Mutating a nanobody against an Aha1-like domain

This site asks a binder to cope with two kinds of chemistry at once. Aromatic and aliphatic side chains lie alongside glutamines and charged residues, so covering the greasy surface risks stripping water from polar groups that then need new partners. The target is an Activator of Hsp90 ATPase homologue 1/2-like C-terminal domain-containing protein from Chloroflexota, possibly just one domain of it.

Target sequence: MSSVAVERSIWIAAPRERVWRAITEADQIMRWWGGDHWEISALEVGGQIKFGDPNDLMIARIAALEPPRRFVIEWPPQEQYHSIAMFTSYVLEEENGGTRLTVTETGFESLPDDIRQQRVEQTARGYAQVLESLKAYLERA

Starting nanobody (VHH): QVQLQESGGGLVQAGGSLRLSCAVSGIIVSLEDMYWYRQAPGKQRELVAIILSDGSTIYADSAKGRFTISRDNTKNTVYLQMDNLKPEDTAVYYCNAYWLHLSYWGQGTQVTVSS

The predicted pose of the binder on its target:
């Protein structure tokens, strides 16, 4: 079975290093993605990303890290996604004086066939919205 | 920007009814699973009801037969109809959605049930 992925890309009028900091610094993630709490104590492979309810934090892991180009998150299992492993990859490339950011989310092939397309469409819509928020955040600042 | 805003709470006598509303923006309620939780003072937040994206519903034991979760997709709003209320239902009620790996919560609406 071929892997199923959501891929979305956006061009941001900001240097790659600024985009890199926006997606890897907890204080900045809160400004464009949202959420009540983010914490990244060590920016390294295997490092923990704590997020969500300050009284009951969820823990994602850094699965890959190639600064300032590539950052991969392994999300914790969640019942809403049938407790499957999900990964989000950010790739940053310099382009036309700014940055081309490509997000790819994988893991959908493990979902039951009858819900897979709906989950893919929900995720694609979500990343389209979140990337526009990131662009707006970075281009105002 | 995702926002959830609850309303419809208040003071009601035991045996009474209330209908809570959750107005949602930034998420399409018909495409997501939507939740009601409640939290009494000094207690952990507990699940009350779920409406899944396919429209099916799930209830905590304490809510079965008394509470009904529903949604209005044209208003992008989720409801919790609460009947035969008891003093132990006194709590702040929260609307919740899980979307793109984050949980989003409203500010809550107080429900107080007097004996």
């Amino acid at each position: 079975m071929s892997s199923v992925a959501v891929e979305r890309s956006i061009w941001i009028a900001a240097p790659r290093e600024r985009v890199w900091r926006a997606i890897t610094e907890a204080d900045q993630i809160m400004r464009w993605w949202g959420g009540d709490h983010w914490e990244i104590s060590a920016l390294e492979v295997g490092g923990q990303i704590k997020f969500g309810d300050p009284n009951d934090l969820m823990i994602a892991r850094i699965a890959a890290l190639e600064p300032p180009r590539r950052f991969v998150i392994e999300w914790p299992p969640q019942e809403q996604y049938h407790s499957i492993a999900m990964f989000t990859s950010y790739v940053l490339e310099e382009e036309n004086g700014g940055t081309r950011l490509t997000v790819t989310e994988t893991g959908f092939e493990s979902l039951p066939d009858d819900i897979r397309q709906q989950r893919v469409e929900q995720t694609a819509r979500g990343y389209a919205q979140v990337l526009e928020s990131l662009k707006a955040y970075l281009e105002r600042a | 920007q995702v926002q959830l805003q609850e309303s419809g709470g208040g003071l009601v006598q035991a045996g009474g009814s209330l209908r809570l509303s959750c107005a949602v923006s930034g998420i399409i309620v018909s495409l997501e699973d939507m939740y009601w939780y409640r939290q009494a003072p000094g207690k952990q937040r507990e699940l009350v009801a779920i409406i899944l994206s396919d429209g099916s519903t799930i209830y905590a034991d304490s809510a079965k037969g008394r509470f009904t979760i529903s949604r209005d997709n044209t208003k992008n709003t989720v409801y919790l109809q609460m009947d035969n209320l008891k003093p132990e239902d006194t709590a702040v009620y929260y609307c919740n959605a899980y979307w793109l790996h984050l949980s989003y919560w409203g500010q809550g609406t107080q429900v107080t049930v007097s004996s």

All structures and effects described here come from computational prediction of the interface, with nothing measured. Numbering runs sequentially along each chain and follows no antibody scheme. Each mutant is built on and compared with the template, meaning the best design so far.

1. Y35H changes a CDR1 tyrosine that rests against target Gln80. The modelled interaction is essentially unchanged, and the template stays. His35 finds no steady partner, and binder Tyr98 loses its contact with target Tyr81. Apparently neither lost contact is worth much in this starting design.

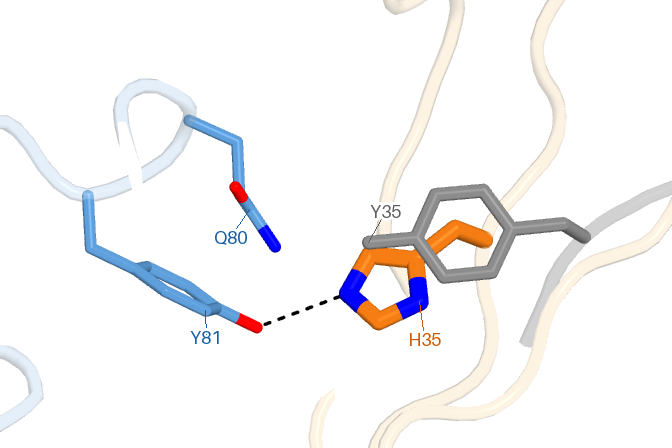
Y35H beside target Gln80 and Tyr81, with the old side chain gray, the new one orange and target residues blue. These views use one predicted model apiece and draw its polar contacts as dashes; the text follows the consensus of the predictions, so the two can differ.

2. G26N+D33L+S53L+L100W spans all three CDRs. Binder Gly26 grazes target Gln129, Asp33 forms a salt bridge with target Arg119, Ser53 hydrogen-bonds to target Gln118, and Leu100 nestles among target Trp33, Thr123, Gly126, Tyr127 and Val130. The combination is predicted to diminish binding and is dropped. No reliable placement emerges for this mutant. Losing polar partners or crowding the leucine's niche could be responsible, but the mutations cannot be separated.

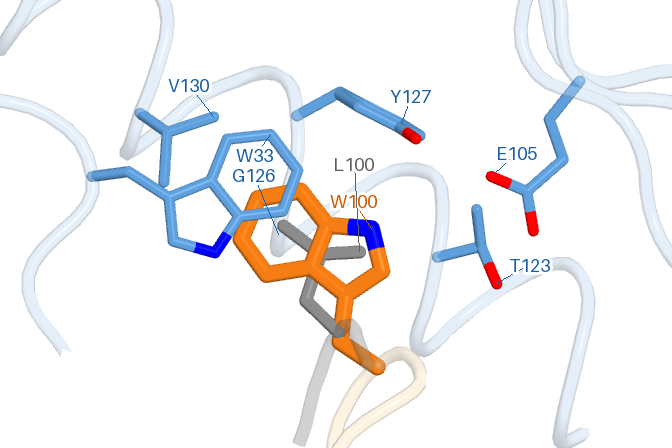
L100W among target Trp33, Glu105, Thr123, Gly126, Tyr127 and Val130.

3. L31I alters a CDR1 residue whose contact is a backbone hydrogen bond to target Gln122. Predicted binding stays about level, so leucine remains. The nanobody shifts, Ile31 has no persistent contact, and binder His101 now meets target Tyr81. The loss and the gain may roughly cancel.

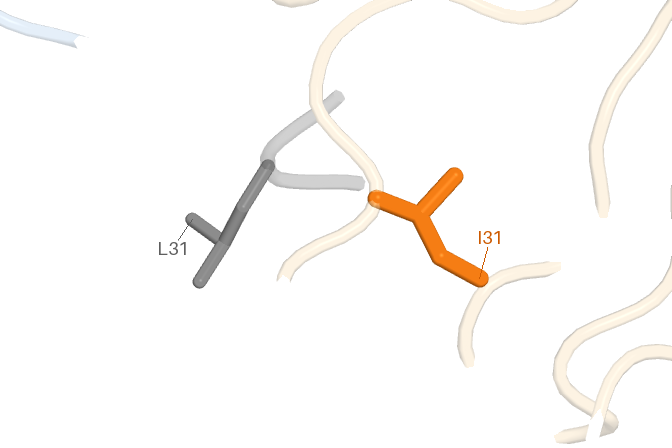
L31I, with the old binder laid onto the new pose and no target residue near enough to draw.

4. W99V+S103N changes CDR3, where Trp99 lies against target Gly126, Gln129 and Val130, and Ser103 has no regular partner. The modelled interaction gets stronger, and this becomes the template. In a shifted pose, Val99 makes no steady contact, while Asn103 hydrogen-bonds to target Gln78 and Gln80. Binder Leu100 gains a backbone hydrogen bond to target Trp33, and Leu102 trades target Trp38 for Gly35. The new amide pairing may help, as may room for the loop to reseat, but neither mutation is tested alone.

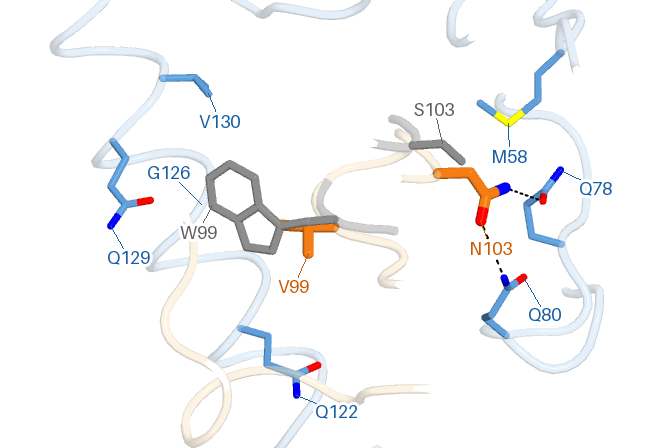
W99V+S103N with target Met58, Gln78, Gln80, Gln122, Gly126, Gln129 and Val130.

5. L52N puts an amide in place of a CDR2 leucine that only brushes target Gln118 and Arg119. There is no appreciable change in predicted binding, and the template is kept. Asn52 skims the same pair, while binder Asn103 picks up target Met58. Probably neither side chain at 52 engages enough to matter.

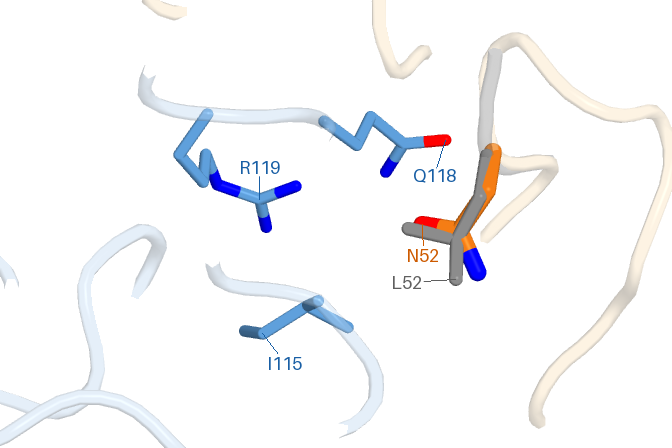
L52N near target Ile115, Gln118 and Arg119.

6. H101R replaces the CDR3 histidine that both touches and hydrogen-bonds to target Trp75 and Glu105. The modelled interaction gets weaker, so histidine stays. Arg101 does form a salt bridge with target Glu105, contacts target Trp33, Trp75 and Tyr81, and hydrogen-bonds to that tyrosine. However, binder Leu102 comes off target Phe51. The longer side chain may disturb its neighbour, and burying its charge may cost more than the salt bridge returns.

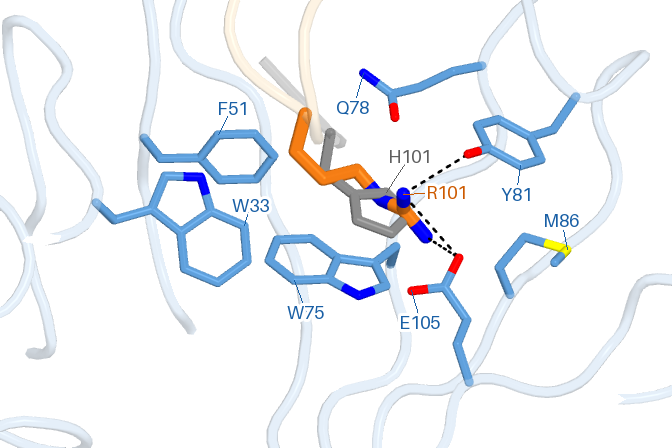
H101R with target Trp33, Phe51, Trp75, Gln78, Tyr81, Met86 and Glu105.

7. Y98L swaps a CDR3 ring lying against target Gln78, Gln80 and Tyr81 for an aliphatic group. It is predicted to boost binding and is carried forward. Leu98 keeps the same partners. Binder Tyr35 gains a hydrogen bond to the backbone of target Gln80, His101 gains a backbone hydrogen bond to target Gln78, and Asp54 reaches target Gln118. A smaller hydrophobe plausibly lets the surrounding polar groups settle against this target loop.

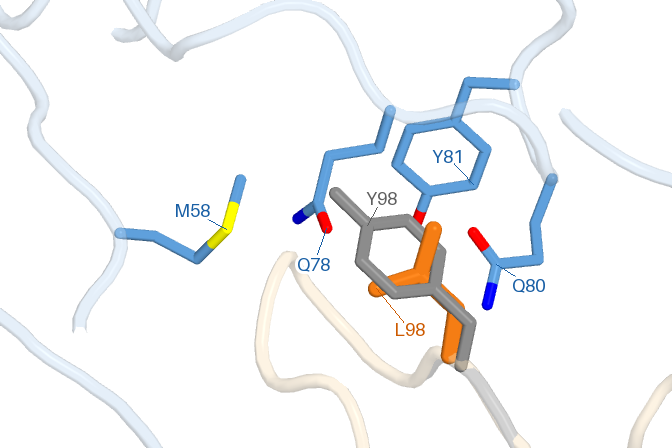
Y98L beside target Met58, Gln78, Gln80 and Tyr81.

8. L98E introduces a charge where binder Leu98 meets target Gln78, Gln80 and Tyr81. The modelled interaction gets much weaker, and the mutant is discarded. Glu98 leaves those partners for a salt bridge with target Arg119. Hydrogen bonds disappear from binder Asp33, Tyr35 and Tyr37 to target Gln122, Gln80 and Glu79, respectively. One new ion pair seems a poor exchange for the nonpolar packing and the network around it.

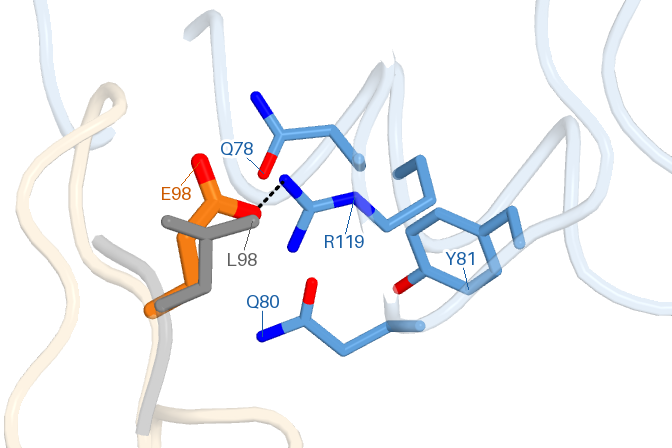
L98E with target Gln78, Gln80, Tyr81 and Arg119.

9. N103L exchanges the binder amide that hydrogen-bonds to target Gln78 and Gln80 for a hydrophobe of similar size. This is predicted to diminish binding, and asparagine is retained. Leu103 touches both glutamines and target Met58, but its side chain cannot hydrogen-bond. Binder Leu98 also loses target Gln78, although Tyr37 gains a bond to target Gln80. The comparison suggests that polar pairing matters more here than filling space.

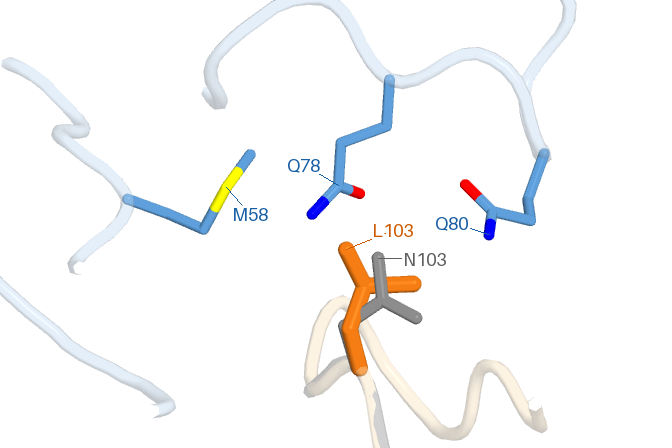
N103L next to target Met58, Gln78 and Gln80.

10. L52Y enlarges the CDR2 leucine, which in this template makes only glancing contact with target Ile115 and Gln118. The modelled interaction gets stronger, and Tyr52 joins the template. It settles against target Ile115, while binder Asp54 lets go of target Gln118. The ring probably reaches a hydrophobic surface that leucine and asparagine are too short to cover.

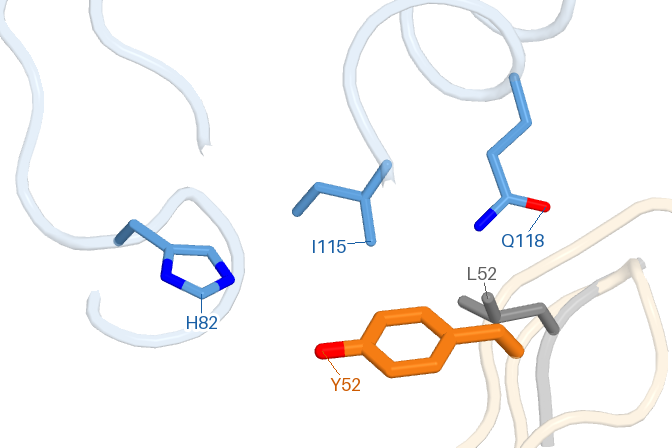
L52Y with target His82, Ile115 and Gln118.

11. V29I adds a carbon to a CDR1 residue with no lasting target contact. Predicted binding is much the same, and valine stays. Ile29 is equally unengaged, as one might expect for a conservative mutation outside the contact surface.

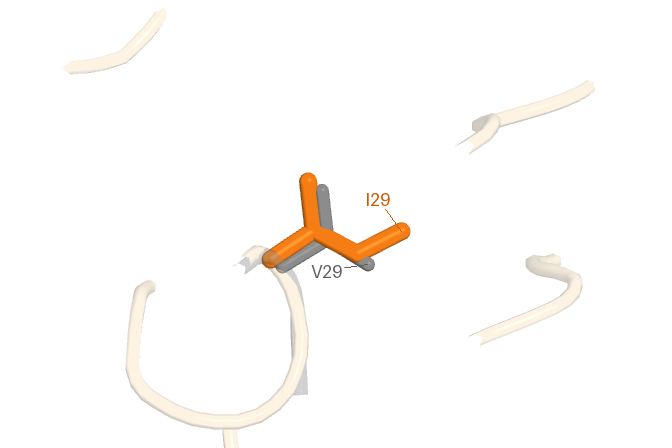
V29I, with no target residue close enough to show.

12. L98F places an aromatic ring where binder Leu98 sits against target Gln78, Gln80 and Tyr81. The mutation is predicted to diminish binding and is not kept. Phe98 touches the same residues, but binder Tyr35 loses its bond to the backbone of target Gln80, and binder Leu100 and His101 lose backbone hydrogen bonds to target Tyr81. Taken with the tyrosine result, this points to ring bulk, more than the hydroxyl, as the likely problem.

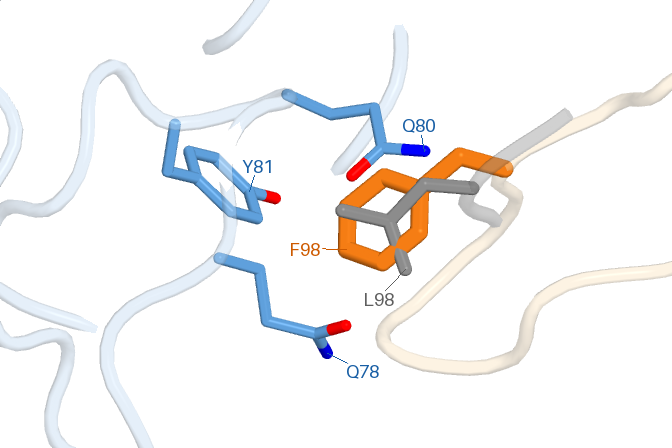
L98F against target Gln78, Gln80 and Tyr81.

13. I28L+S56R+I58K+L98I combines mutations across the CDRs. Binder Ile28, Ser56 and Ile58 have no steady partners, while Leu98 contacts target Gln78, Gln80 and Tyr81. The set is predicted to boost binding, and all four enter the template. Arg56 forms a salt bridge with target Asp114 and hydrogen-bonds to its backbone. Ile98 preserves the leucine's contacts, and Leu28 and Lys58 remain unengaged. The added charge pair is an attractive explanation, though no mutant isolates it.

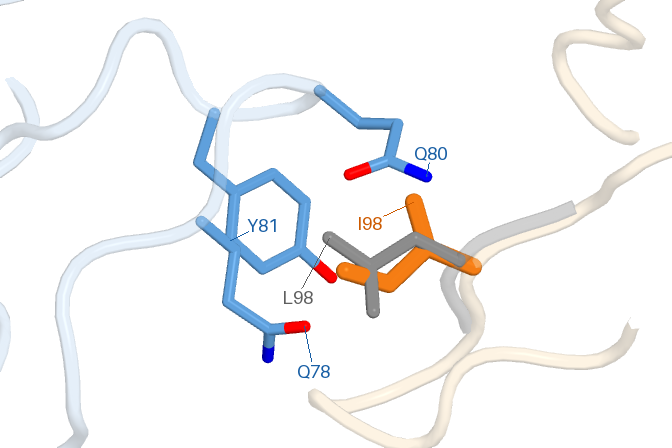
L98I alongside target Gln78, Gln80 and Tyr81.

14. L31I+D33F alters CDR1. Binder Leu31 now leans on target Arg125 and makes a backbone hydrogen bond to it, while Asp33 pairs with target Arg119 and hydrogen-bonds to target Gln118 and Gln122. The modelled interaction gets far weaker, and the template stands. The pose is too uncertain for new contacts to be read. Phenylalanine cannot replace the carboxylate's bonds, making D33F the likelier culprit, but L31I was neutral only in an earlier template with different contacts.

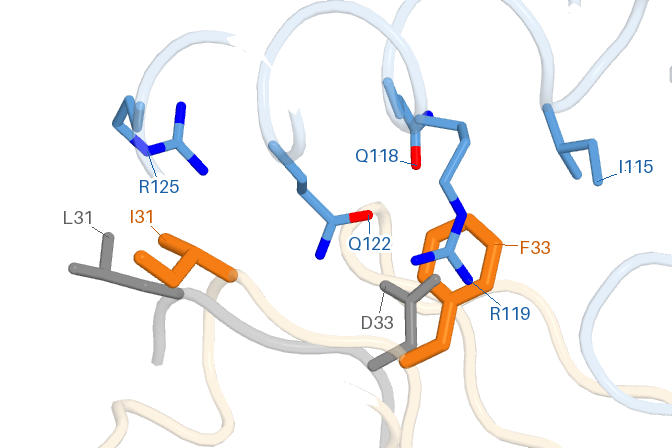
L31I+D33F with target Ile115, Gln118, Arg119, Gln122 and Arg125.

15. Y35I substitutes a branched aliphatic group for the CDR1 ring resting on target Gln80. It is predicted to diminish binding, so tyrosine stays. Ile35 still touches that glutamine, but binder Tyr37 loses its packing with target Glu79, and His101 loses its contacts with target Tyr81. New links from binder Asp33 to target Tyr81 and from binder Arg45 to target Asp56 do not compensate. Since histidine was tolerated earlier, a flat ring may support the neighbouring contacts better.

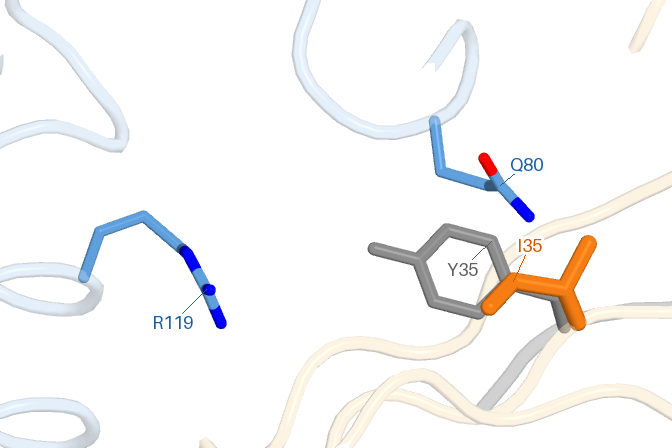
Y35I near target Gln80 and Arg119.

16. V99Y+N103R lengthens two CDR3 side chains: Val99, which just grazes target Tyr81, and Asn103, which hydrogen-bonds to target Gln78 and Gln80. The modelled interaction gets weaker, and neither mutation is adopted. Tyr99 lies on target Gln122 and Gly126 and bonds to their backbone, whereas Arg103 merely brushes target Asp56 and Met58. The pose moves, and despite some new CDR1 contacts, binder Asp33 loses target Arg119 and Gln122. Bulk at 99, loss of the amide at 103, or both could be to blame.

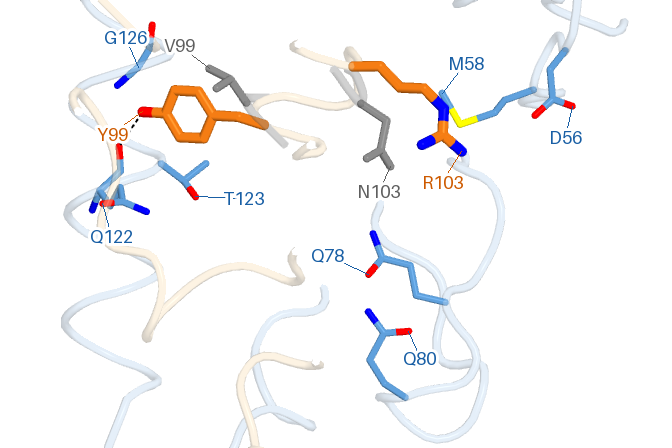
V99Y+N103R with target Asp56, Met58, Gln78, Gln80, Gln122, Thr123 and Gly126.

17. H101V shortens the binder histidine that hydrogen-bonds to target Trp75 and Glu105 and also sits against target Tyr81 and Met86. The change is predicted to diminish binding, leaving the template as it is. Val101 keeps the backbone bonds to target Gln78 and Tyr81 and touches target Phe51 and Trp75, but the side-chain hydrogen bonds vanish. As with arginine, binder Leu102 loses target Phe51. Histidine seems to combine suitable polarity with a shape that accommodates its neighbour.

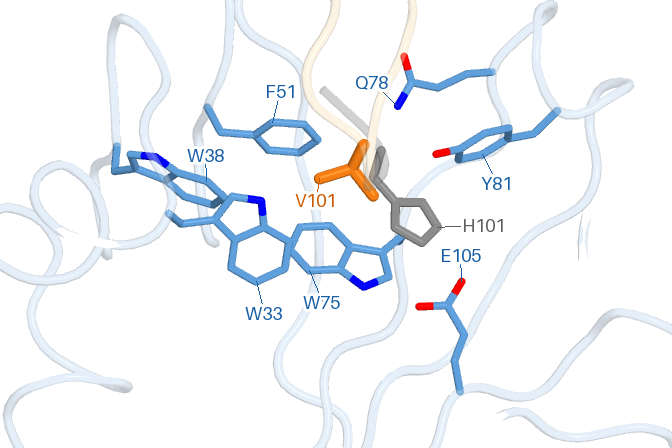
H101V among target Trp33, Trp38, Phe51, Trp75, Gln78, Tyr81 and Glu105.

The best design overall is mutant 13, which carries I28L+L52Y+S56R+I58K+Y98I+W99V+S103N relative to the start. Its modelled interaction is far stronger than the original's, and its interface is predicted with confidence.

Final sequence: QVQLQESGGGLVQAGGSLRLSCAVSGILVSLEDMYWYRQAPGKQRELVAIIYSDGRTKYADSAKGRFTISRDNTKNTVYLQMDNLKPEDTAVYYCNAIVLHLNYWGQGTQVTVSS

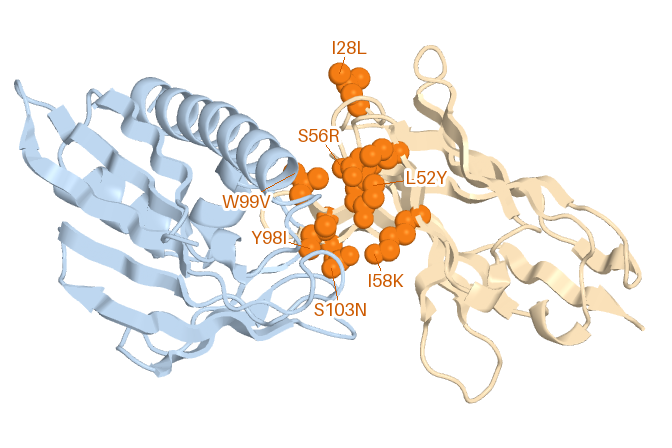
The whole final complex, with the target pale blue, the binder pale orange and side chains that differ from the start as orange spheres.

For this target, the predictions favor a CDR3 with a compact polar ring between two aliphatic side chains. Binder Leu100 fits between target Trp33 and the helix bearing Tyr127, His101 bonds to target Trp75 and Glu105, and Leu102 covers target Trp33, Trp38 and Phe51. The case for the leucines rests on their contacts, since neither is mutated alone. Against the target loop from Gln78 to Tyr81, the preferred binder has leucine or isoleucine at 98, asparagine at 103 and a ring at 35, supported by hydrogen bonds from its Tyr37 and Asn96.

Along target residues 114 to 122, the favored arrangement has binder Asp33 facing target Arg119, Tyr52 on target Ile115 and Arg56 paired with target Asp114. The evidence for Asp33, Arg56 and a small residue at 99 comes from combined mutations and is less certain.

The predictions argue against an aromatic or acidic residue at binder position 98, arginine or valine at 101, leucine at 103, isoleucine at 35 and probably hydrophobes at 33. Several mutants gain a salt bridge yet bind more weakly in the model, so judge each new contact together with what its neighbours give up.